User: The target is small ribosomal subunit protein bS6.

Target sequence: MRLYETAFLIAPNLPEEEVEALIQEMAEVIKQKKGQMVKEDRWGKRKLAYPIKKFEEAYYVFFLYEGEPDIPAELERLFKQKDAVIRFMTIKQDRRENVRRKKKTAPLPVTPLTEDSEVGEGQSPSSTPNSGESERKEESQ

Starting minibinder sequence: GEEFEFNFSPEEFEELLENMDPKEAREIFEELLEILFELREEIEDEESKEEYAKALSYTMTGYDYLKEKIEREEQ

The predicted pose of the binder on its target:
Amino acid sequence: MRLYETAFLIAPNLPEEEVEALIQEMAEVIKQKKGQMVKEDRWGKRKLAYPIKKFEEAYYVFFLYEGEPDIPAELERLFKQKDAVIRFMTIKQDRRENVRRKKKTAPLPVTPLTEDSEVGEGQSPSSTPNSGESERKEESQ
Amino acid sequence: GEEFEFNFSPEEFEELLENMDPKEAREIFEELLEILFELREEIEDEESKEEYAKALSYTMTGYDYLKEKIEREEQ
């Protein structure tokens, strides 16, 4: 079994009942293929950085799940058939390996919450964040 | 920098992509996607979710564009 995370963006003009049905249909794929949903995370409608197919927002859904590789393959096949899914992406989560080693301190176009260290890992380089809150503990360094 | 800070504006990012080999840009986008998915667990407040969503949608769109461009050019 492997850990996967799949994000898919649903057209914002889809009625909520259809959004719910779509999400349940995709979750059923995981169940039918003997996978295990670890977390189903629905962020709802969020603004896009710029329009996709003329939509300025989309309904964001994230599935974190364990299973065999045929699960993300089937999910993506189904996403391609659904006009209501305007974007999707699956990442194989090798959390312990990738997270631990490569990106803890690397400067990025997107910086993590810098609860961590003094290195000032690439902060305040160019654009200011639009979120502008969540200042908090500087828990980690 | 404690919150999500996007280091590039969309316009600056597009200029960067045009000046790079598409295959190199794709690899950068793959790393960005991995980082974004890793960071998602830390995103809990609504404002950070809004910024994260923009970053994710932008990165997914750029990655798809680069992938299609590479496949058609196959170079």

Reply: All structures and outcomes here come from computational prediction rather than measurement.

User: What does N7S/E12S do to the binder?

Reply: Loop residue N7 lies against target L108 and P109, hydrogen-bonding to their backbone, while E12 in helix 1 has no lasting contact. The pair is predicted to be harmless, without being a gain. Neither serine holds the target, and binder T61 gains a hydrogen bond to target Y50, so the loop contacts seem replaceable. The starting design stays.

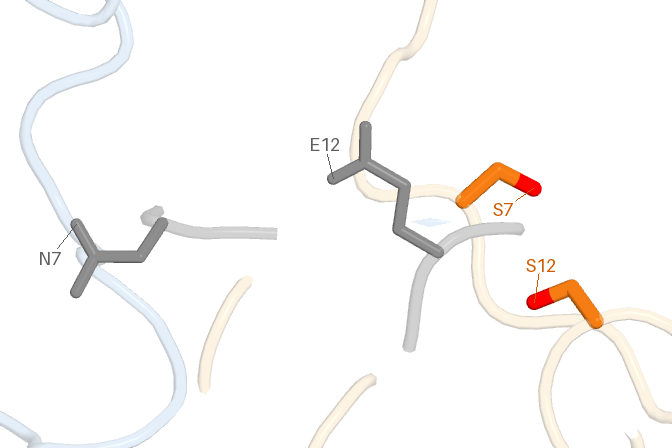
N7S/E12S, with old side chains gray and new ones orange; target residues, otherwise blue, are too distant to appear. Each close-up shows one of several predicted models, with close polar atoms joined by dashes; the text goes by what most predictions agree on, which may be fewer bonds.

User: What about E42Y/Y58F?

Reply: E42 in helix 2 has no steady partner, and Y58 in helix 3 rests on target A49 and Y50. This variant outperforms the start in silico and becomes the best design so far. Y42 grazes target K104, and F58 keeps Y50 as the binder shifts. These contacts don't explain the gain or show which change supplies it.

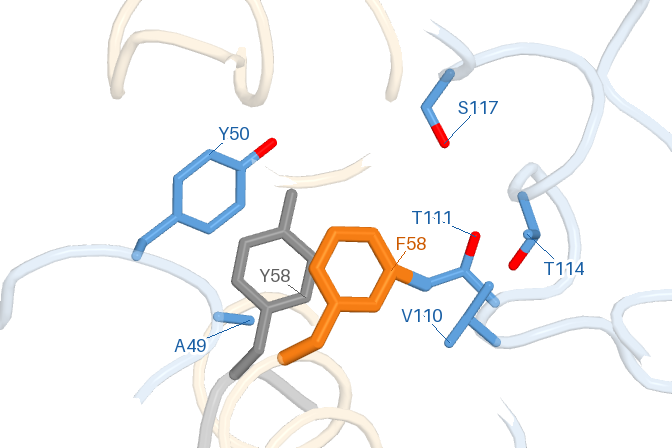
Y58F, with target residues including A49 and Y50.

User: How does E34Q/F37W fare on top of that?

Reply: Both are in helix 2, where E34 brushes target I91 and F37 covers the target's strand residues E5, A7, M89 and I91. The pair is predicted to be harmful and is dropped. Q34 makes only glancing contacts. W37 hydrogen-bonds to E5 but trades the other three partners for target L3, L64 and Q93, suggesting that the larger ring fits the original patch poorly.

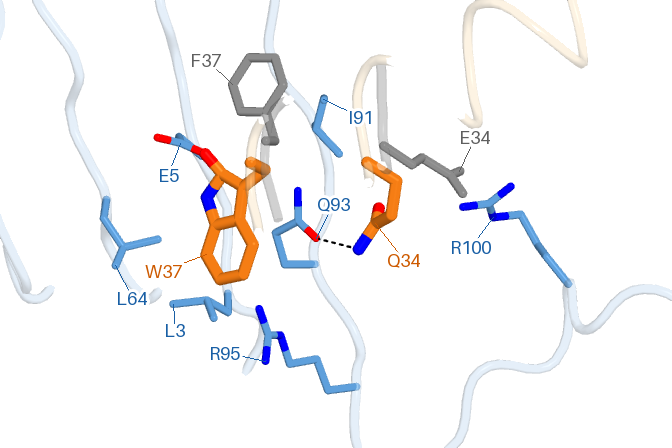
E34Q/F37W among target L3, E5, L64, I91 and Q93.

User: And E15L/D64P?

Reply: E15 in helix 1 makes no stable contact, whereas D64 in helix 3 forms a salt bridge with target R87. The variant underperforms the best design so far in silico. L15 stays unengaged, and P64 meets target M89 in place of the bridge. Proline lacks the backbone hydrogen a helix uses, so it may distort helix 3.

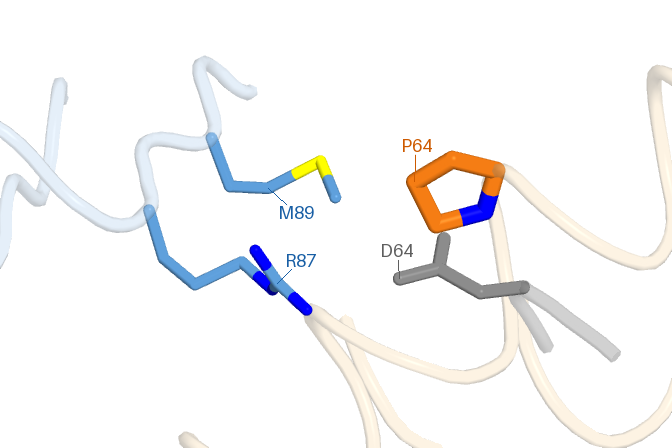
D64P beside target R87 and M89.

User: What happens with F58V/T61Y?

Reply: In helix 3, F58 leans on target Y50, and T61 just reaches target I52 and R87. The prediction is essentially unchanged, so neither change is kept. Both new side chains settle against Y50. Position 58 apparently can do without a ring, although the new tyrosine could be compensating.

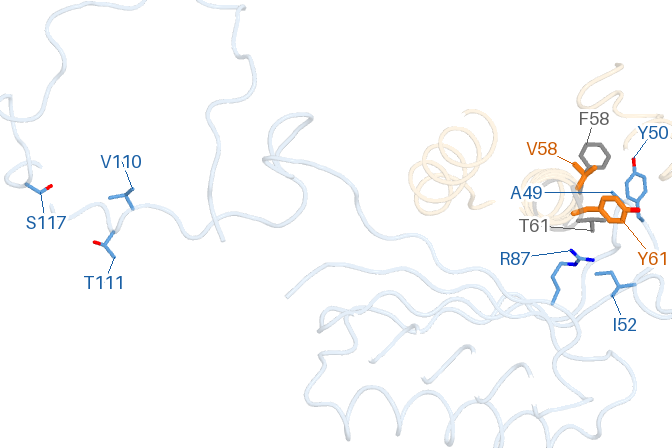
F58V/T61Y with target A49, Y50, I52 and R87.

User: What does L36D/R40Q/E46R do?

Reply: In helix 2, L36 has no steady target contact, while R40 forms salt bridges with target E5 and D41 and lies against W43 and F62. E46 in helix 3 pairs with target R46. Together the changes are predicted to be very harmful. Q40 keeps the aromatic contacts and hydrogen-bonds to D41, but its bridges are gone, and the binder's new arginine faces the target's R46. Lost charge pairing is a likely cause, and D36 may also unsettle the binder's fold.

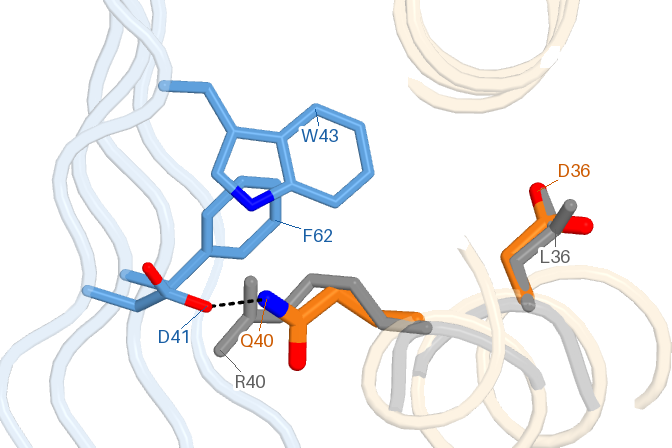
L36D and R40Q with target D41, W43 and F62.

User: How about I35V/Y63E?

Reply: I35 in helix 2 skims target T105, and Y63 in helix 3 sits on target M89. In silico, this variant underperforms. V35 has no lasting contact, while E63 still meets M89. A carboxylate is probably a poorer neighbour for methionine than an aromatic ring, though the two changes aren't separated.

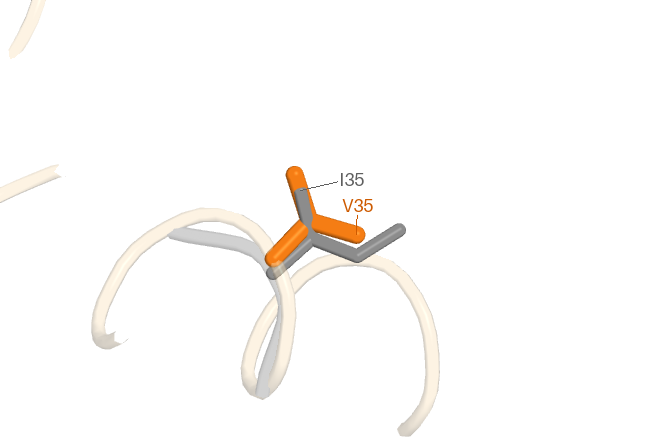
I35V, with no target residue near enough to draw.

User: What comes of P10K/E38K/T61N?

Reply: P10 in helix 1 and E38 in helix 2 lack steady partners, and T61 only brushes target I52 and R87. The combination is predicted to be helpful, and all three changes carry forward. K10 reaches target Y50, and K38 lies against target R96 despite their like charges. N61 contacts target Y50 and I52 and hydrogen-bonds to R87. Fuller engagement around Y50 may account for the gain, but no single change can be credited.

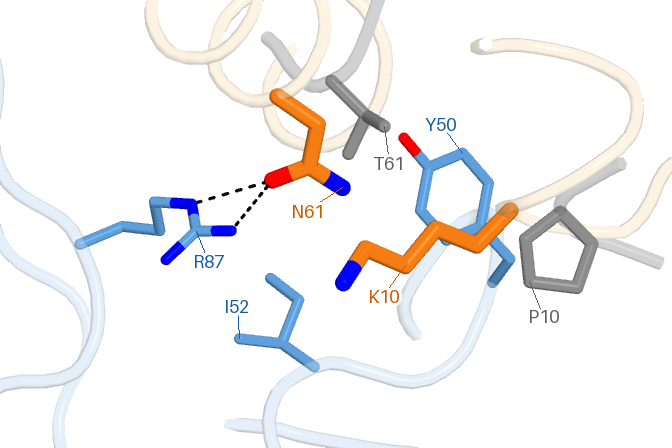
P10K and T61N with target Y50, I52 and R87.

User: What if E34Q/F37W/L56V is applied to that design?

Reply: E34 touches target I91, F37 covers its strand patch, and L56 in helix 3 nestles against target Y60 and F62. The result underperforms the new best design so far by a wide margin in silico. Q34 keeps I91, W37 exchanges target M89 for F62, and V56 no longer reaches F62. A bulkier ring alongside a shorter side chain less suited to helices plausibly spoils the fit.

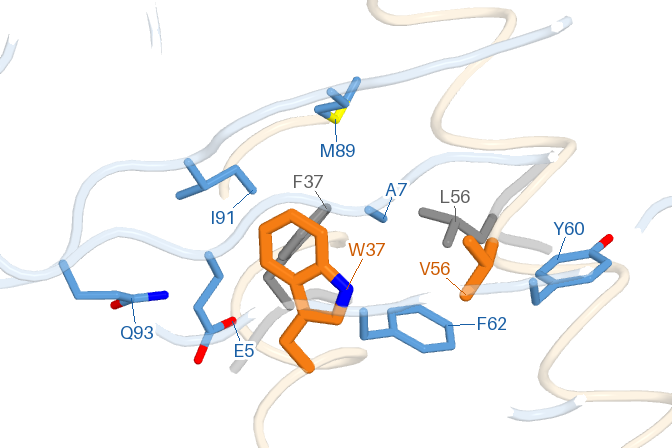
F37W and L56V with target E5, A7, Y60, F62, M89 and I91.

User: And K10M/K49W?

Reply: K10 rests on target Y50, and K49 in helix 3 runs along target W43 and R46, close to the latter's positive charge. The prediction is that this pair is strongly harmful. M10 retains Y50, but W49 touches only R46, and binder R40, F58 and N61 lose some packing. Any relief from charge repulsion seems outweighed, perhaps because a rigid ring cannot lie where the flexible lysine does.

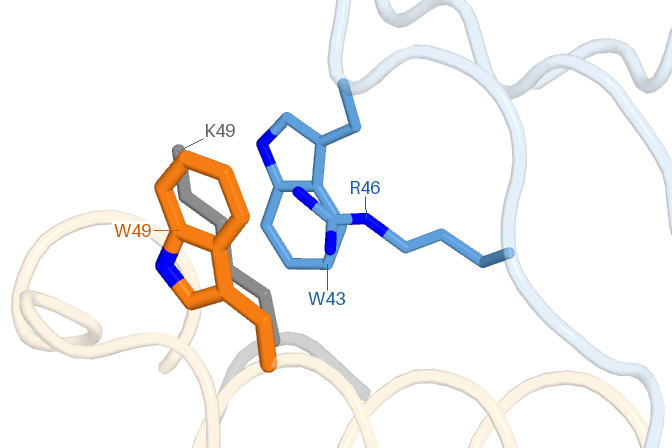
K49W next to target W43 and R46.

User: What is the effect of A53L/K54M?

Reply: In helix 3, A53 tucks against target R46 and Y60, its backbone hydrogen-bonded to Y60, while K54 contacts target K47 and A49. This variant heavily underperforms in silico. L53 adds target W43 but loses the hydrogen bond, and M54 scarcely reaches A49. Binder Y52, L56 and S57 also lose contacts, as though leucine wedges the helix away from the target.

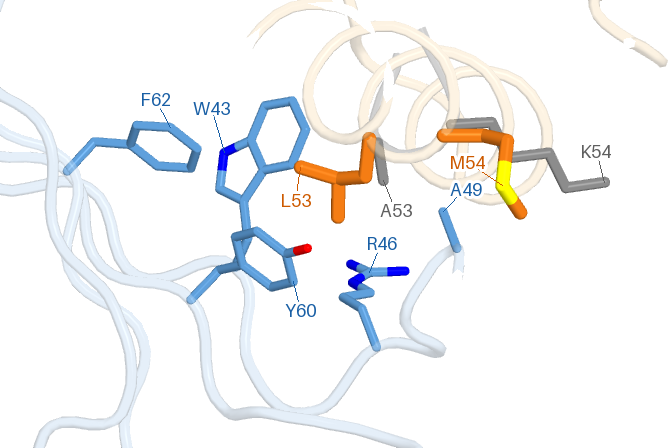
A53L/K54M with target W43, R46, A49, Y60 and F62.

User: How does L33M/F37H/Y63W compare?

Reply: L33 in helix 2, F37 and Y63 all converge on target M89. Changing them together is predicted to be harmful. M33 adds target I91, H37 hydrogen-bonds to target E5 and Q93 but leaves A7 and M89, and W63 only grazes M89. The new polar bonds apparently don't repay the lost nonpolar packing.

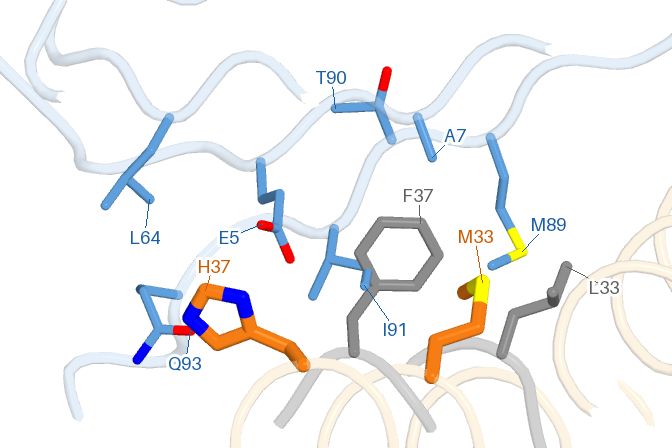
L33M and F37H with target E5, A7, M89, I91 and Q93.

User: What about F8M/F37I/M60Y?

Reply: Loop residue F8 skims target Y50, F37 occupies its usual patch, and M60 in helix 3 lies on target L9 and M89. In silico the variant underperforms severely. The M8 backbone hydrogen-bonds to Y50, and I37 loses target A7 and M89. The binder's new Y60 leaves L9 for target R87 and F88, bonding to the F88 backbone, while binder N61 and Y63 lose packing. Poorer coverage of the hydrophobic strand surface is a reasonable explanation.

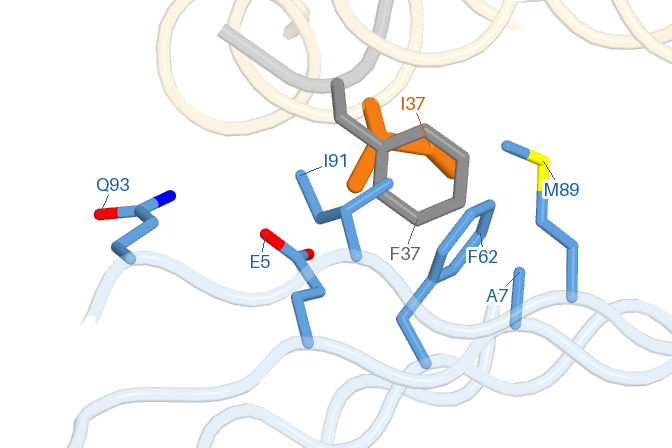
F37I with target E5, A7, F62, M89, I91 and Q93.

User: What happens with F6L/R40K/K54Q?

Reply: Loop residue F6 has no steady partner by now, R40 bridges target E5 and D41, and K54 lies along target K47 and A49. These changes are predicted to be harmless, but bring no advantage and aren't kept. L6 stays free, and Q54 holds the same partners. K40 preserves both salt bridges despite nearing target K39, which suggests that positive charge matters more here than arginine itself.

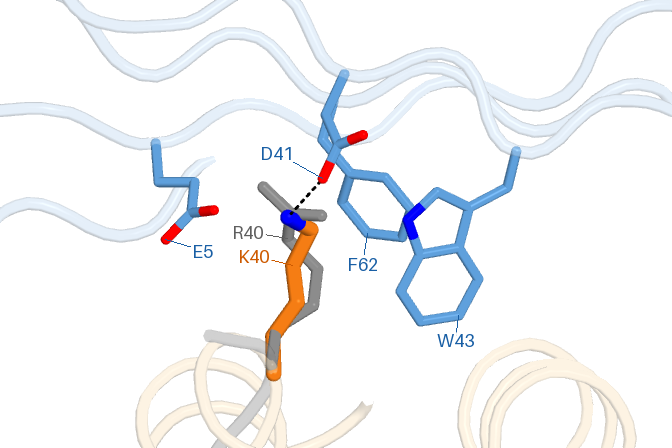
R40K with target E5, D41, W43 and F62.

User: And L33P/L39K/I43F?

Reply: L33 contacts target M89, L39 in the same helix has no stable partner, and loop residue I43 sits against target W43. This set underperforms in silico. P33 still meets M89, whereas K39 and F43 make only faint contact with target K102 and W43, respectively. Proline may disturb helix 2, and phenylalanine may fit W43 less snugly.

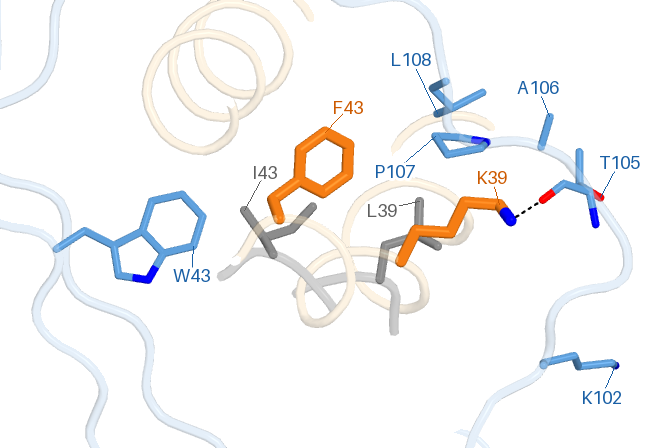
L39K and I43F, with target residues including W43 and K102.

User: What does A53W/F58K do?

Reply: A53 fits closely against target R46 and Y60, and F58 covers target A49 and Y50. The pair is predicted to be highly harmful. No reliable placement of the binder emerges, so its new contacts can't be described. Crowding at position 53 would agree with the leucine variant, though a charge at 58 could contribute.

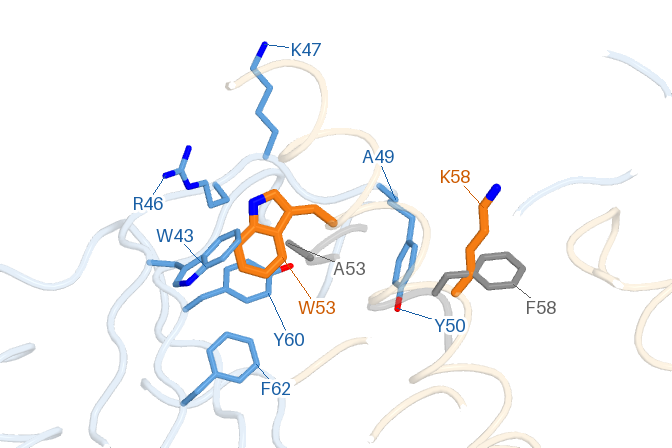
A53W/F58K with target W43, R46, A49, Y50 and Y60.

User: How does F6L/L56Y fare?

Reply: F6 makes no lasting contact, and L56 lies against target Y60 and F62. The variant greatly underperforms in silico. L6 remains unengaged, while Y56 leaves Y60 for target A7, and binder F37 loses its hold on target A7 and I91. Since F6L is tolerated in an earlier combination, the likelier cause is tyrosine intruding on the space F37 uses.

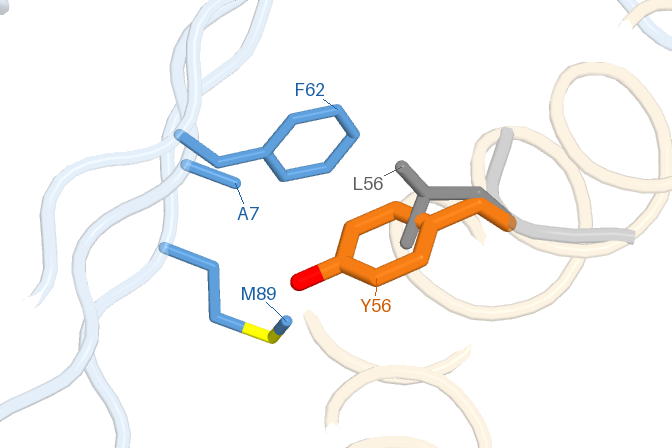
L56Y with target A7, F62 and M89.

User: What about K54Q/F58I?

Reply: K54 touches target K47 and A49, and F58 rests on target A49 and Y50. This pair outperforms the best design so far in silico, and both changes are kept. Q54 adds target L48, and I58 retains both partners, although binder N61 loses target I52 and D64 loses its bridge to target R87. A neutral side chain beside K47 and a compact hydrophobic one may suit this target loop. K54Q also appears in a variant with no net effect, so it can't be credited alone.

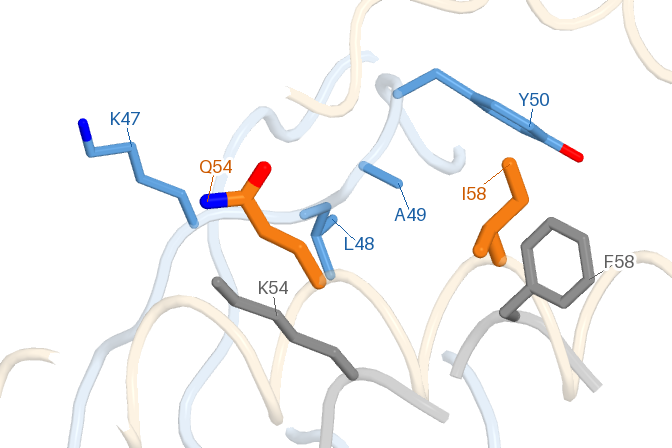
K54Q/F58I along target K47, L48, A49 and Y50.

User: And K10E/I43V/N61T?

Reply: K10 meets target Y50, I43 meets target W43, and N61 lies on Y50 while hydrogen-bonding to it and to target R87. The changes are predicted to be harmful and are discarded. E10 and V43 keep their partners, but T61 retains only the R87 bond, and binder Q54 loses target K47. A looser hold on Y50 may be responsible.

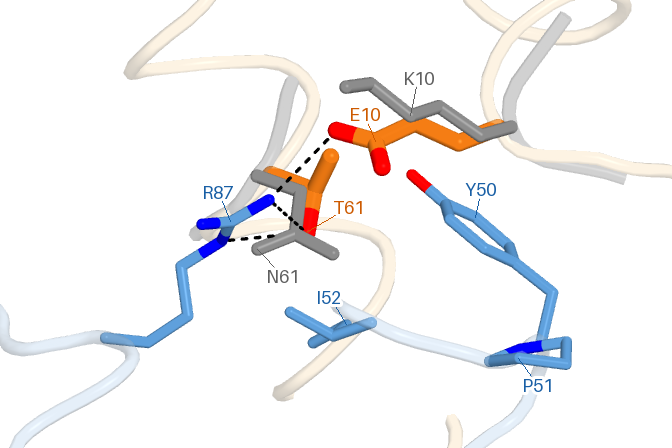
K10E and N61T with target Y50, P51, I52 and R87.

User: Which design is best overall?

Reply: The one carrying P10K/E38K/E42Y/K54Q/Y58I/T61N, which far outperforms the start in silico and has a confidently predicted interface.

Its sequence is: GEEFEFNFSKEEFEELLENMDPKEAREIFEELLEILFKLREYIEDEESKEEYAQALSITMNGYDYLKEKIEREEQ

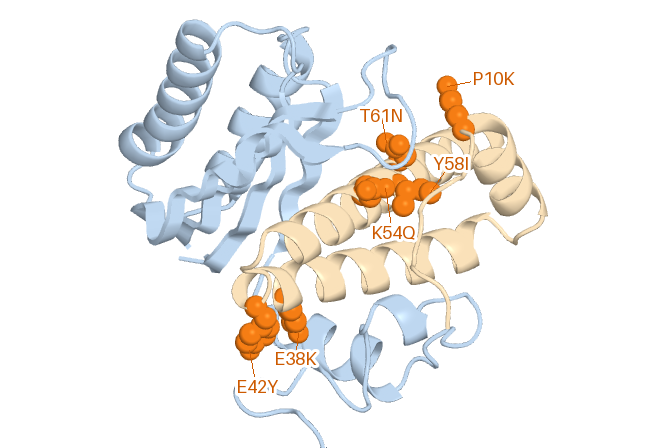
The final complex, with the target pale blue, the binder pale orange and side chains that differ from the start as orange spheres.

User: What does this target want from a binder?

Reply: The predictions favor helices 2 and 3 laid closely over the target's strands, though the grouped changes make each position's preference an inference. The nonpolar centre uses binder F37 on target A7 and I91, L56 on target Y60 and F62, and L33, M60 and Y63 around target M89. Binder position 53 appears to need something as small as alanine, with nearby I43 and K49 against target W43.

Around that centre, they favor a positive side chain at binder position 40, arginine or lysine, for target E5 and D41, and acidic E46 and E50 for target R46. The target loop around A49 and Y50 is served by binder K10, Q54, a hydrophobic residue such as isoleucine at 58, and hydrogen bonds from S57 and N61.

They argue against bulk at binder positions 49 and 53, reshaping the side chains at 37, 56 or 60, breaking the charge pairs at 40 and 46, and putting proline within the contacting helices. New hydrogen bonds are best not bought at the cost of the central hydrophobic fit.